The binder covered a patch on a bacterial DUF86 domain-containing protein where helices meet loops. The helical part offered aromatic rings and small alanines interspersed with charged side chains, and a neighbouring loop added a glutamate, a tyrosine and a leucine.

Target sequence: MNLKNDRIYLEHILDEIYRIEDFLQGWTENEFLTSDVTADHYAVVRGLEIIGEAASKVSQAYRNDHPELPWRDMIDMRNKVIHEYLSVEYSVVWKTATEDLPLLKRQIESVLKA

The starting design, a 74-residue minibinder: SDLADKLDPNLTPEEREAKIEQLDAAHEAFDAELDALLAIYPENPGDGEVSEQVTASANALKGIYKATVEEILQ

Here is the predicted structure of the unmutated complex.
Amino acid sequence: MNLKNDRIYLEHILDEIYRIEDFLQGWTENEFLTSDVTADHYAVVRGLEIIGEAASKVSQAYRNDHPELPWRDMIDMRNKVIHEYLSVEYSVVWKTATEDLPLLKRQIESVLKA
Amino acid sequence: SDLADKLDPNLTPEEREAKIEQLDAAHEAFDAELDALLAIYPENPGDGEVSEQVTASANALKGIYKATVEEILQ
């Protein structure tokens, strides 16, 4: 039996947040919302889904030990993106990536440093 | 909204479960193909030619996924 390392999933979430930030680095909000869909748009949306997938794999025991992390919000990133992919609201994507992810990044970094 | 919410409300529970499995499989297939495409892209994120190739391929994959979902929802 392989024991899961829940911290490894948190490291994967951090990596994905950094990747999303990199993909958005050359964009303004107006450009992102008014452009035709590009590889960067796909990469950011997929990155949000990956964050939700990784969060869903963290054990319940670990989640109970770290109630300061927004587990439901992270997991819902995956579900929201999956169901909206055919009619994605890129304003929600932009807001999530630029407003929610920086806070999540700091929260996870704090947990991993303890 | 959840795609399962768009299923015919008159489906039996067994029919509904089978269609939900089909929707999940279609999404998983799309994700897998998209991941393969995006693996090419992270190597050269500023290369306009690579970006255009990945964009065109991802749009085609999305079109196939959309058509598959539409069939399942009928």

Nothing here was measured: the structures were computed, and every outcome was inferred from them.

At the start, the binder's first helix laid F30, L34 and L38 against target Y85, Y42, A43 and R46, while its D31 and D35 formed salt bridges with that arginine. Its second helix ran from target T38 and A39, past Y42, to L86. Each mutant carried replacements in the binder and was compared with the running best from which it was made.

The first mutant, Y41→H/V54→Y/A58→Q/K66→S, ranked far worse than the starting design. Binder Y41 had rested on target F23 and A39 and hydrogen-bonded to D40, while V54, A58 and K66 had touched target A39, Y42 and L86, respectively. The mutant could not be placed reliably on the target. Putting large side chains where valine and alanine had fitted may have crowded the interface, though no single replacement could be blamed.

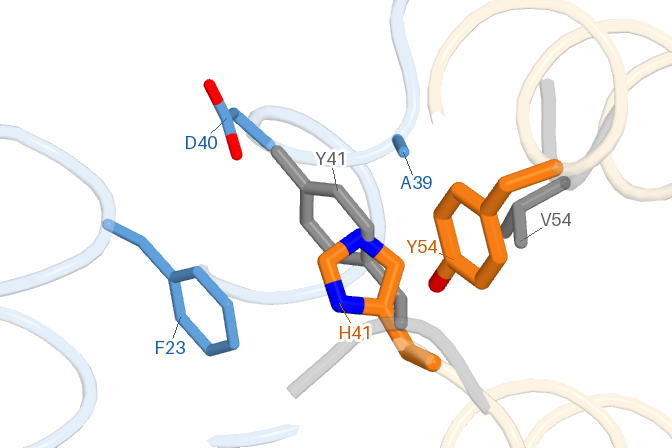
Y41→H and V54→Y near target F23, A39 and D40, with old side chains in gray, new ones in orange and target residues in blue. In every panel, a dashed line is a polar contact in that particular model; the text goes by what most predictions agree on, which may be fewer bonds.

Y41→H alone ranked about the same as the starting design and was not kept. Histidine, also a flat ring with a hydrogen-bond donor, preserved the packing against target F23 and A39 and the bond to D40. The previous loss therefore probably involved the other replacements.

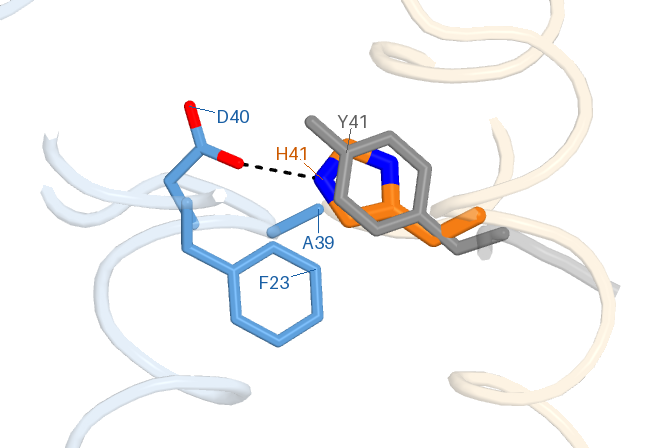
Y41→H beside target F23, A39 and D40.

H27→R left the ranking essentially unchanged, so the starting design stayed. A hydrogen bond to target E49 became a salt bridge, but the new positive charge also sat near target R78. The attraction and repulsion may have roughly cancelled.

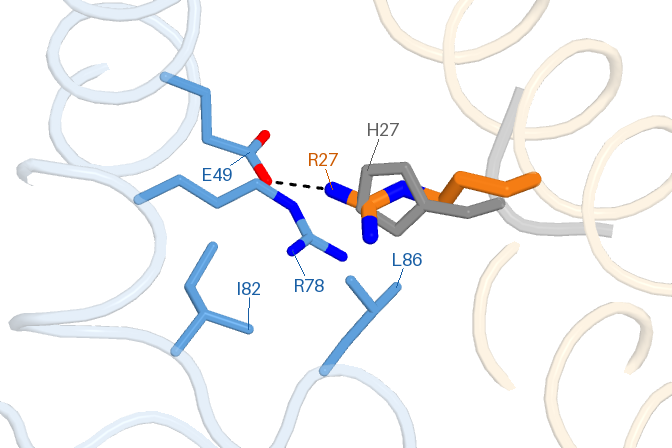
H27→R with target E49, R78, I82 and L86.

With L3→N, the design ranked far worse. Position 3 lay in a loop near the binder's N-terminus, and neither side chain held a lasting contact with the target. Even so, the binder shifted, its F30 leaving target Y85 and its V69 leaving target L86. The contacts at position 3 did not explain that movement.

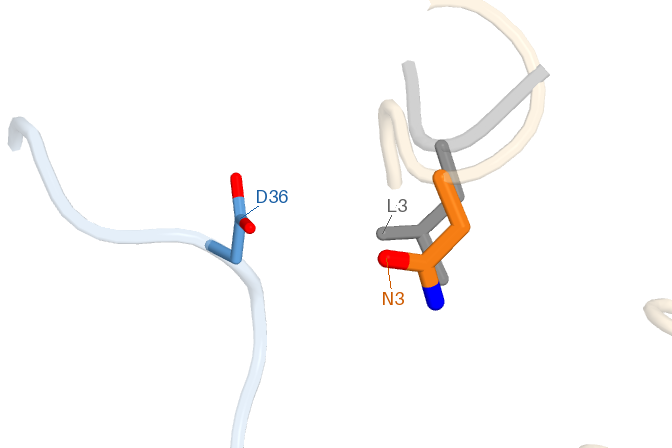
L3→N and target D36, with the old binder superimposed on the new placement.

The mutant L3→T/F30→P/D31→H/K66→R ranked far worse. Proline lost the contact F30 had made with target Y85, and H31 still touched target R46 but without a salt bridge. Binder R66 stayed against target L86, T3 found no regular partner, and the binder as a whole moved. Proline tends to disrupt helices, which made it a suspect, but removing L3 had already proved costly once.

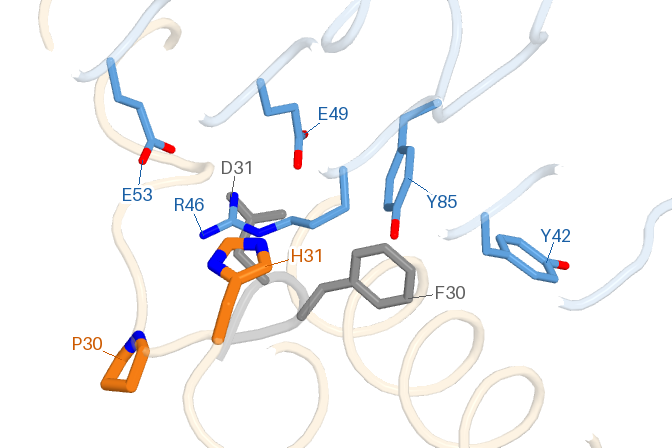
D31→H and F30→P with target Y42, R46, E49, E53 and Y85.

H27→Y ranked worse than the starting design. The tyrosine kept the hydrogen bond to target E49 and added one to R78, but a helical turn away, binder D31 lost contact with target R46. The larger ring may have disturbed its surroundings more than the added bond was worth.

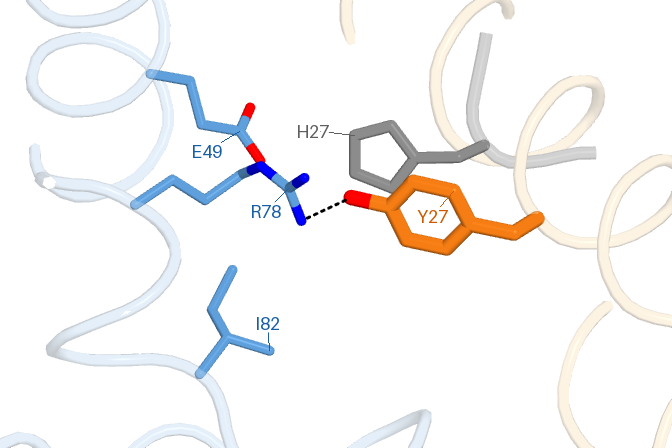
H27→Y near target E49, R78 and I82.

D31→L ranked better and became the running best. The aspartate had formed a salt bridge with target R46, but had also sat close to the negative charges of target E49 and E53. Leucine gave up the bridge and still lay against R46, whose long side chain offers a nonpolar stretch. Relief from repulsion was a likely reason for the gain, since a salt bridge has to be weighed against all the charges around it. Elsewhere, binder L3 took over from F30 against target Y85.

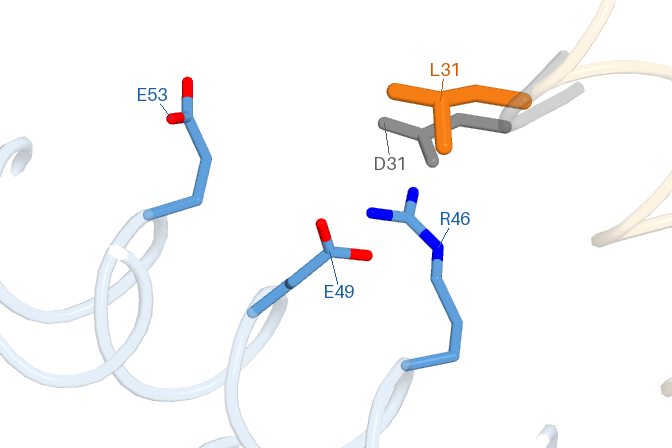
D31→L among target R46, E49 and E53.

Made on top of L31, Y41→T/E43→Q/S51→L/Y65→K ranked far worse. Binder Y41 had engaged target F23, A39 and D40, and Y65 had covered target L86, whereas S51 had only grazed target A39 and E43 had no regular partner. The prediction gave no trustworthy arrangement for this mutant. Removing aromatic rings from both ends of the interface was a plausible cause, though it was not isolated.

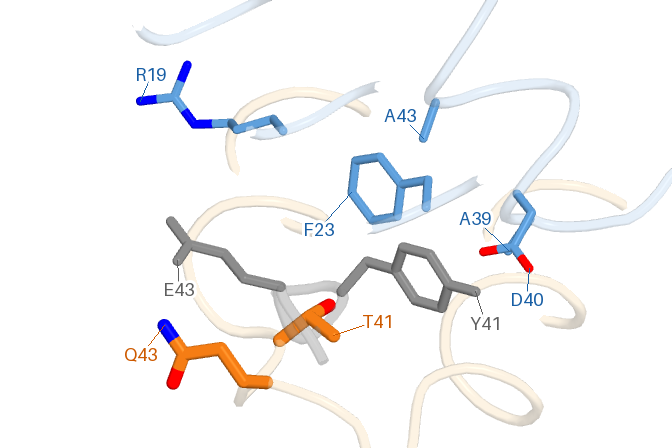
Y41→T and E43→Q, overlaid on the earlier design's placement, with target R19, F23, A39, D40 and A43.

L31→M ranked worse, and leucine stayed. Methionine kept the contact with target R46 and also reached Y85, while binder D2 came close to the like-charged target E84. Being nonpolar was evidently not enough here, perhaps because a flexible methionine costs more to hold still than a compact leucine.

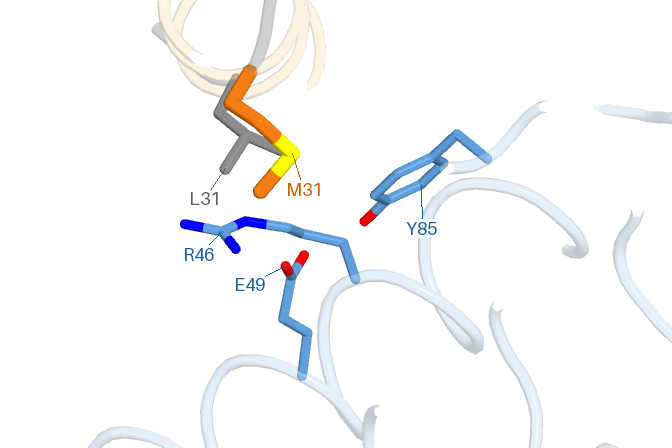
L31→M with target R46, E49 and Y85.

The replacement K62→Q ranked about level with the running best and was not adopted. On the second helix, lysine had leaned on target Y42 and L86 and hydrogen-bonded to the L86 backbone. Glutamine kept Y42 and moved both the other contact and the backbone bond to target Y85. This suggested that a long hydrogen-bond donor could serve without a charge.

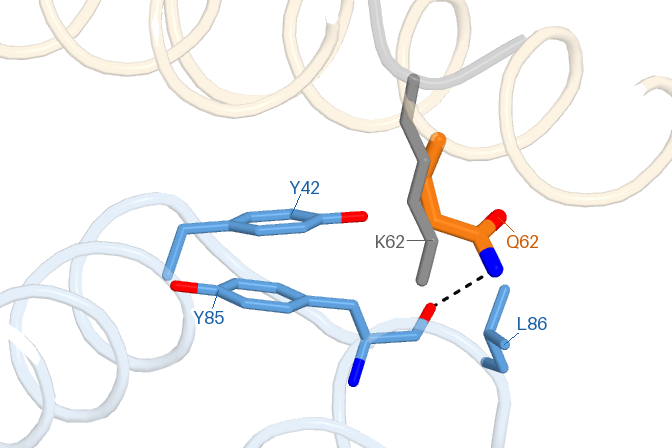
K62→Q beside target Y42, Y85 and L86.

P42→G ranked better, joining L31 in the running best. The proline had only brushed target F23, and glycine made no persistent contact, so the interface offered no clear explanation. Removing a rigid proline late in the first helix may have let the backbone beside binder Y41 relax.

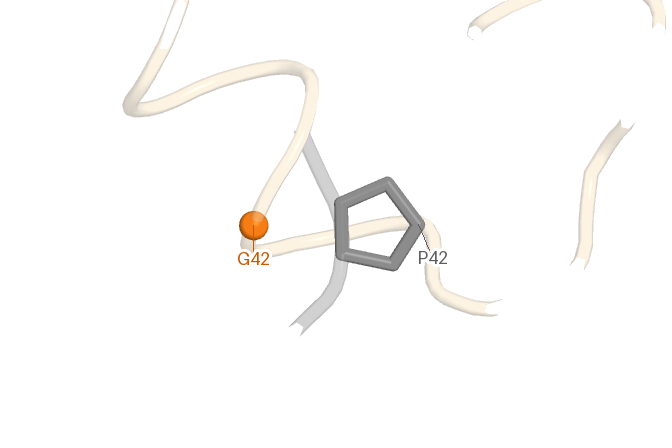
P42→G, with no target residue near enough to be drawn.

Against this new running best, L3→F/F30→R/N59→H/V69→I ranked far worse. Binder L3 and V69 had been touching target Y85, and N59 had hydrogen-bonded to target Y42. None of the new side chains engaged the target consistently, although F30 had not been doing so either. Binder L34 and L38 also came off target Y42, while T55 moved onto it. Poorer coverage of the target's tyrosines could account for the drop.

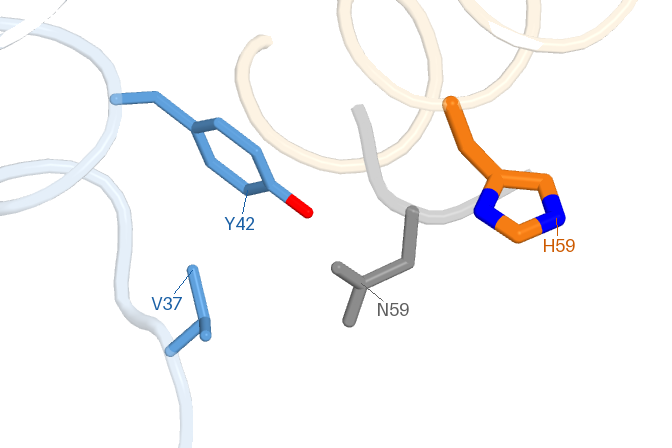
N59→H near target V37 and Y42.

D2→S/H27→R/E33→G/Y41→H ranked better, and all four replacements were carried forward. Where H27 had only skimmed target E49 and R78, arginine formed salt bridges with target E49 and E84, though it remained near R78. Binder H41 kept the ring contacts with target F23 and A39 and the bond to D40, while positions 2 and 33 had no settled contacts before or after. Binder F30 and L31 also closed onto target Y85, and L3 moved to target L86. Both H27→R and Y41→H had been neutral alone in the starting design, so the gain could not be assigned to any one replacement.

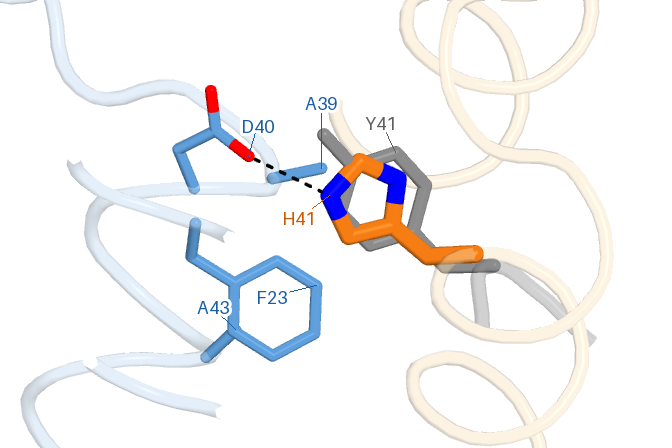
Y41→H with target F23, A39, D40 and A43.

Next, L3→E/F30→L/A58→S/N59→W ranked far worse. Position 3 traded contacts with target E84 and L86 for packing and a backbone hydrogen bond at Y85, while position 30 slid from target Y85 to L86. Binder S58 still met target Y42, but W59 scarcely reached that ring and lost the asparagine's hydrogen bond, and binder L34 let go of it too. As in the earlier mutant that replaced N59, a poorer fit around target Y42 may have contributed.

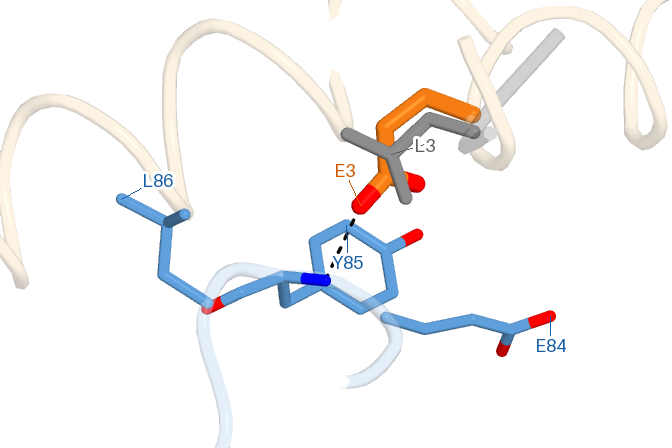
L3→E beside target E84, Y85 and L86.

T55→L ranked worse than the running best. Threonine had sat against target T38 and hydrogen-bonded to the backbone of A39. Leucine kept the T38 contact and added one with target Y42, but had no hydroxyl for the bond, which apparently mattered more than the extra packing.

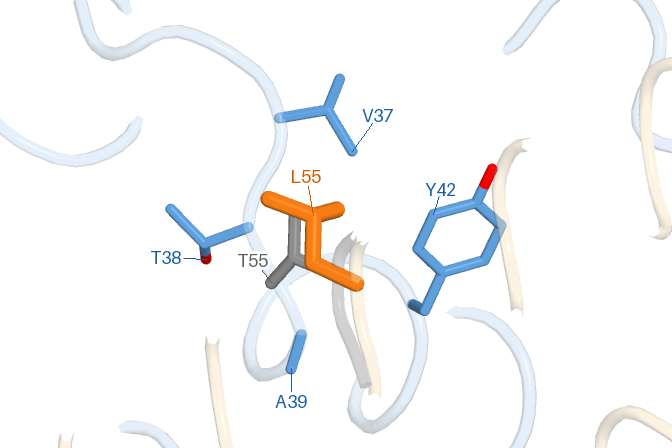
T55→L with target V37, T38, A39 and Y42.

With L31→E, the design ranked worse. Glutamate restored a salt bridge to target R46, but lost leucine's contact with target Y85 and put negative charge back beside target E49 and E53. This echoed the comparison with aspartate and supported the idea that an acid suited this spot poorly.

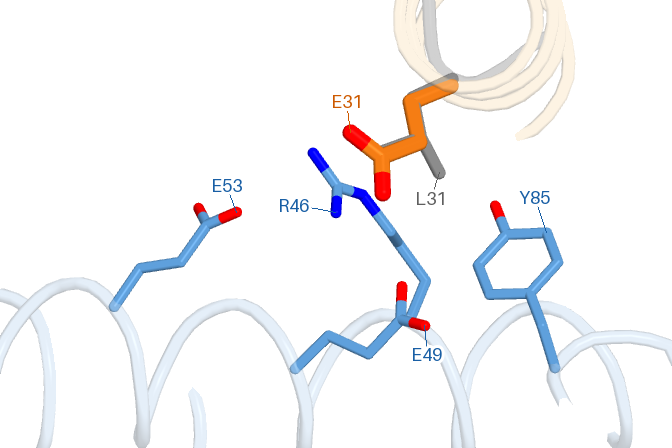
L31→E among target R46, E49, E53 and Y85.

The best design overall carried D2→S/H27→R/D31→L/E33→G/Y41→H/P42→G. It ranked far better than the start, and its interface was predicted with confidence.

Final sequence: SSLADKLDPNLTPEEREAKIEQLDAAREAFLAGLDALLAIHGENPGDGEVSEQVTASANALKGIYKATVEEILQ

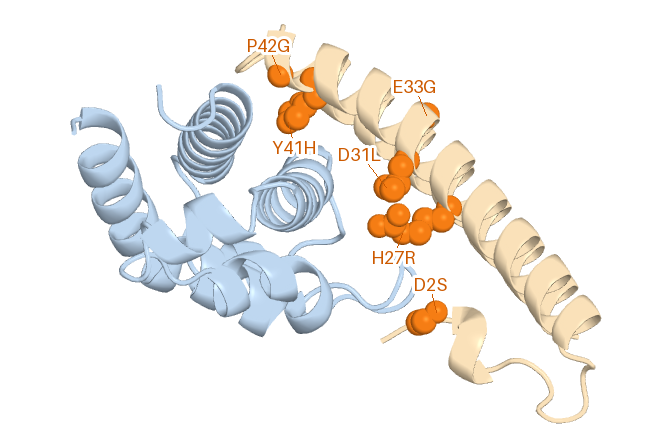
The whole final complex, with the target in pale blue, the binder in pale orange and side chains that differ from the start as orange spheres.

For this target, the predictions favored a nonpolar stripe along the binder's first helix, with F30, L31, L34 and L38 covering target Y85, R46, Y42 and A43. Position 31 gave the clearest lesson: leucine ranked better than methionine or either acid, leaving binder D35 to pair with target R46. At position 41, a ring able to hydrogen-bond, whether tyrosine or histidine, suited target F23 and D40. At position 27, histidine or arginine fared better than tyrosine opposite target E49, and at position 42 glycine was preferred to proline.

On the second helix, the favored design kept small V54 and A58 against target A39 and Y42, with Y65, K66 and V69 around target L86. It also kept polar side chains where they made hydrogen bonds: T55 to the backbone of target A39, N59 to target Y42, and K62, for which glutamine could stand in, to the backbone of the target's loop. Of these, only positions 55 and 62 were tested alone. The predictions argued against placing an acid beside target E49 and E53, trading the T55 hydroxyl for bulk, or making the binder's loop residue L3 polar. Less certainly, they also disfavored proline in the middle of the first helix and larger side chains at binder positions 54, 58 and 59.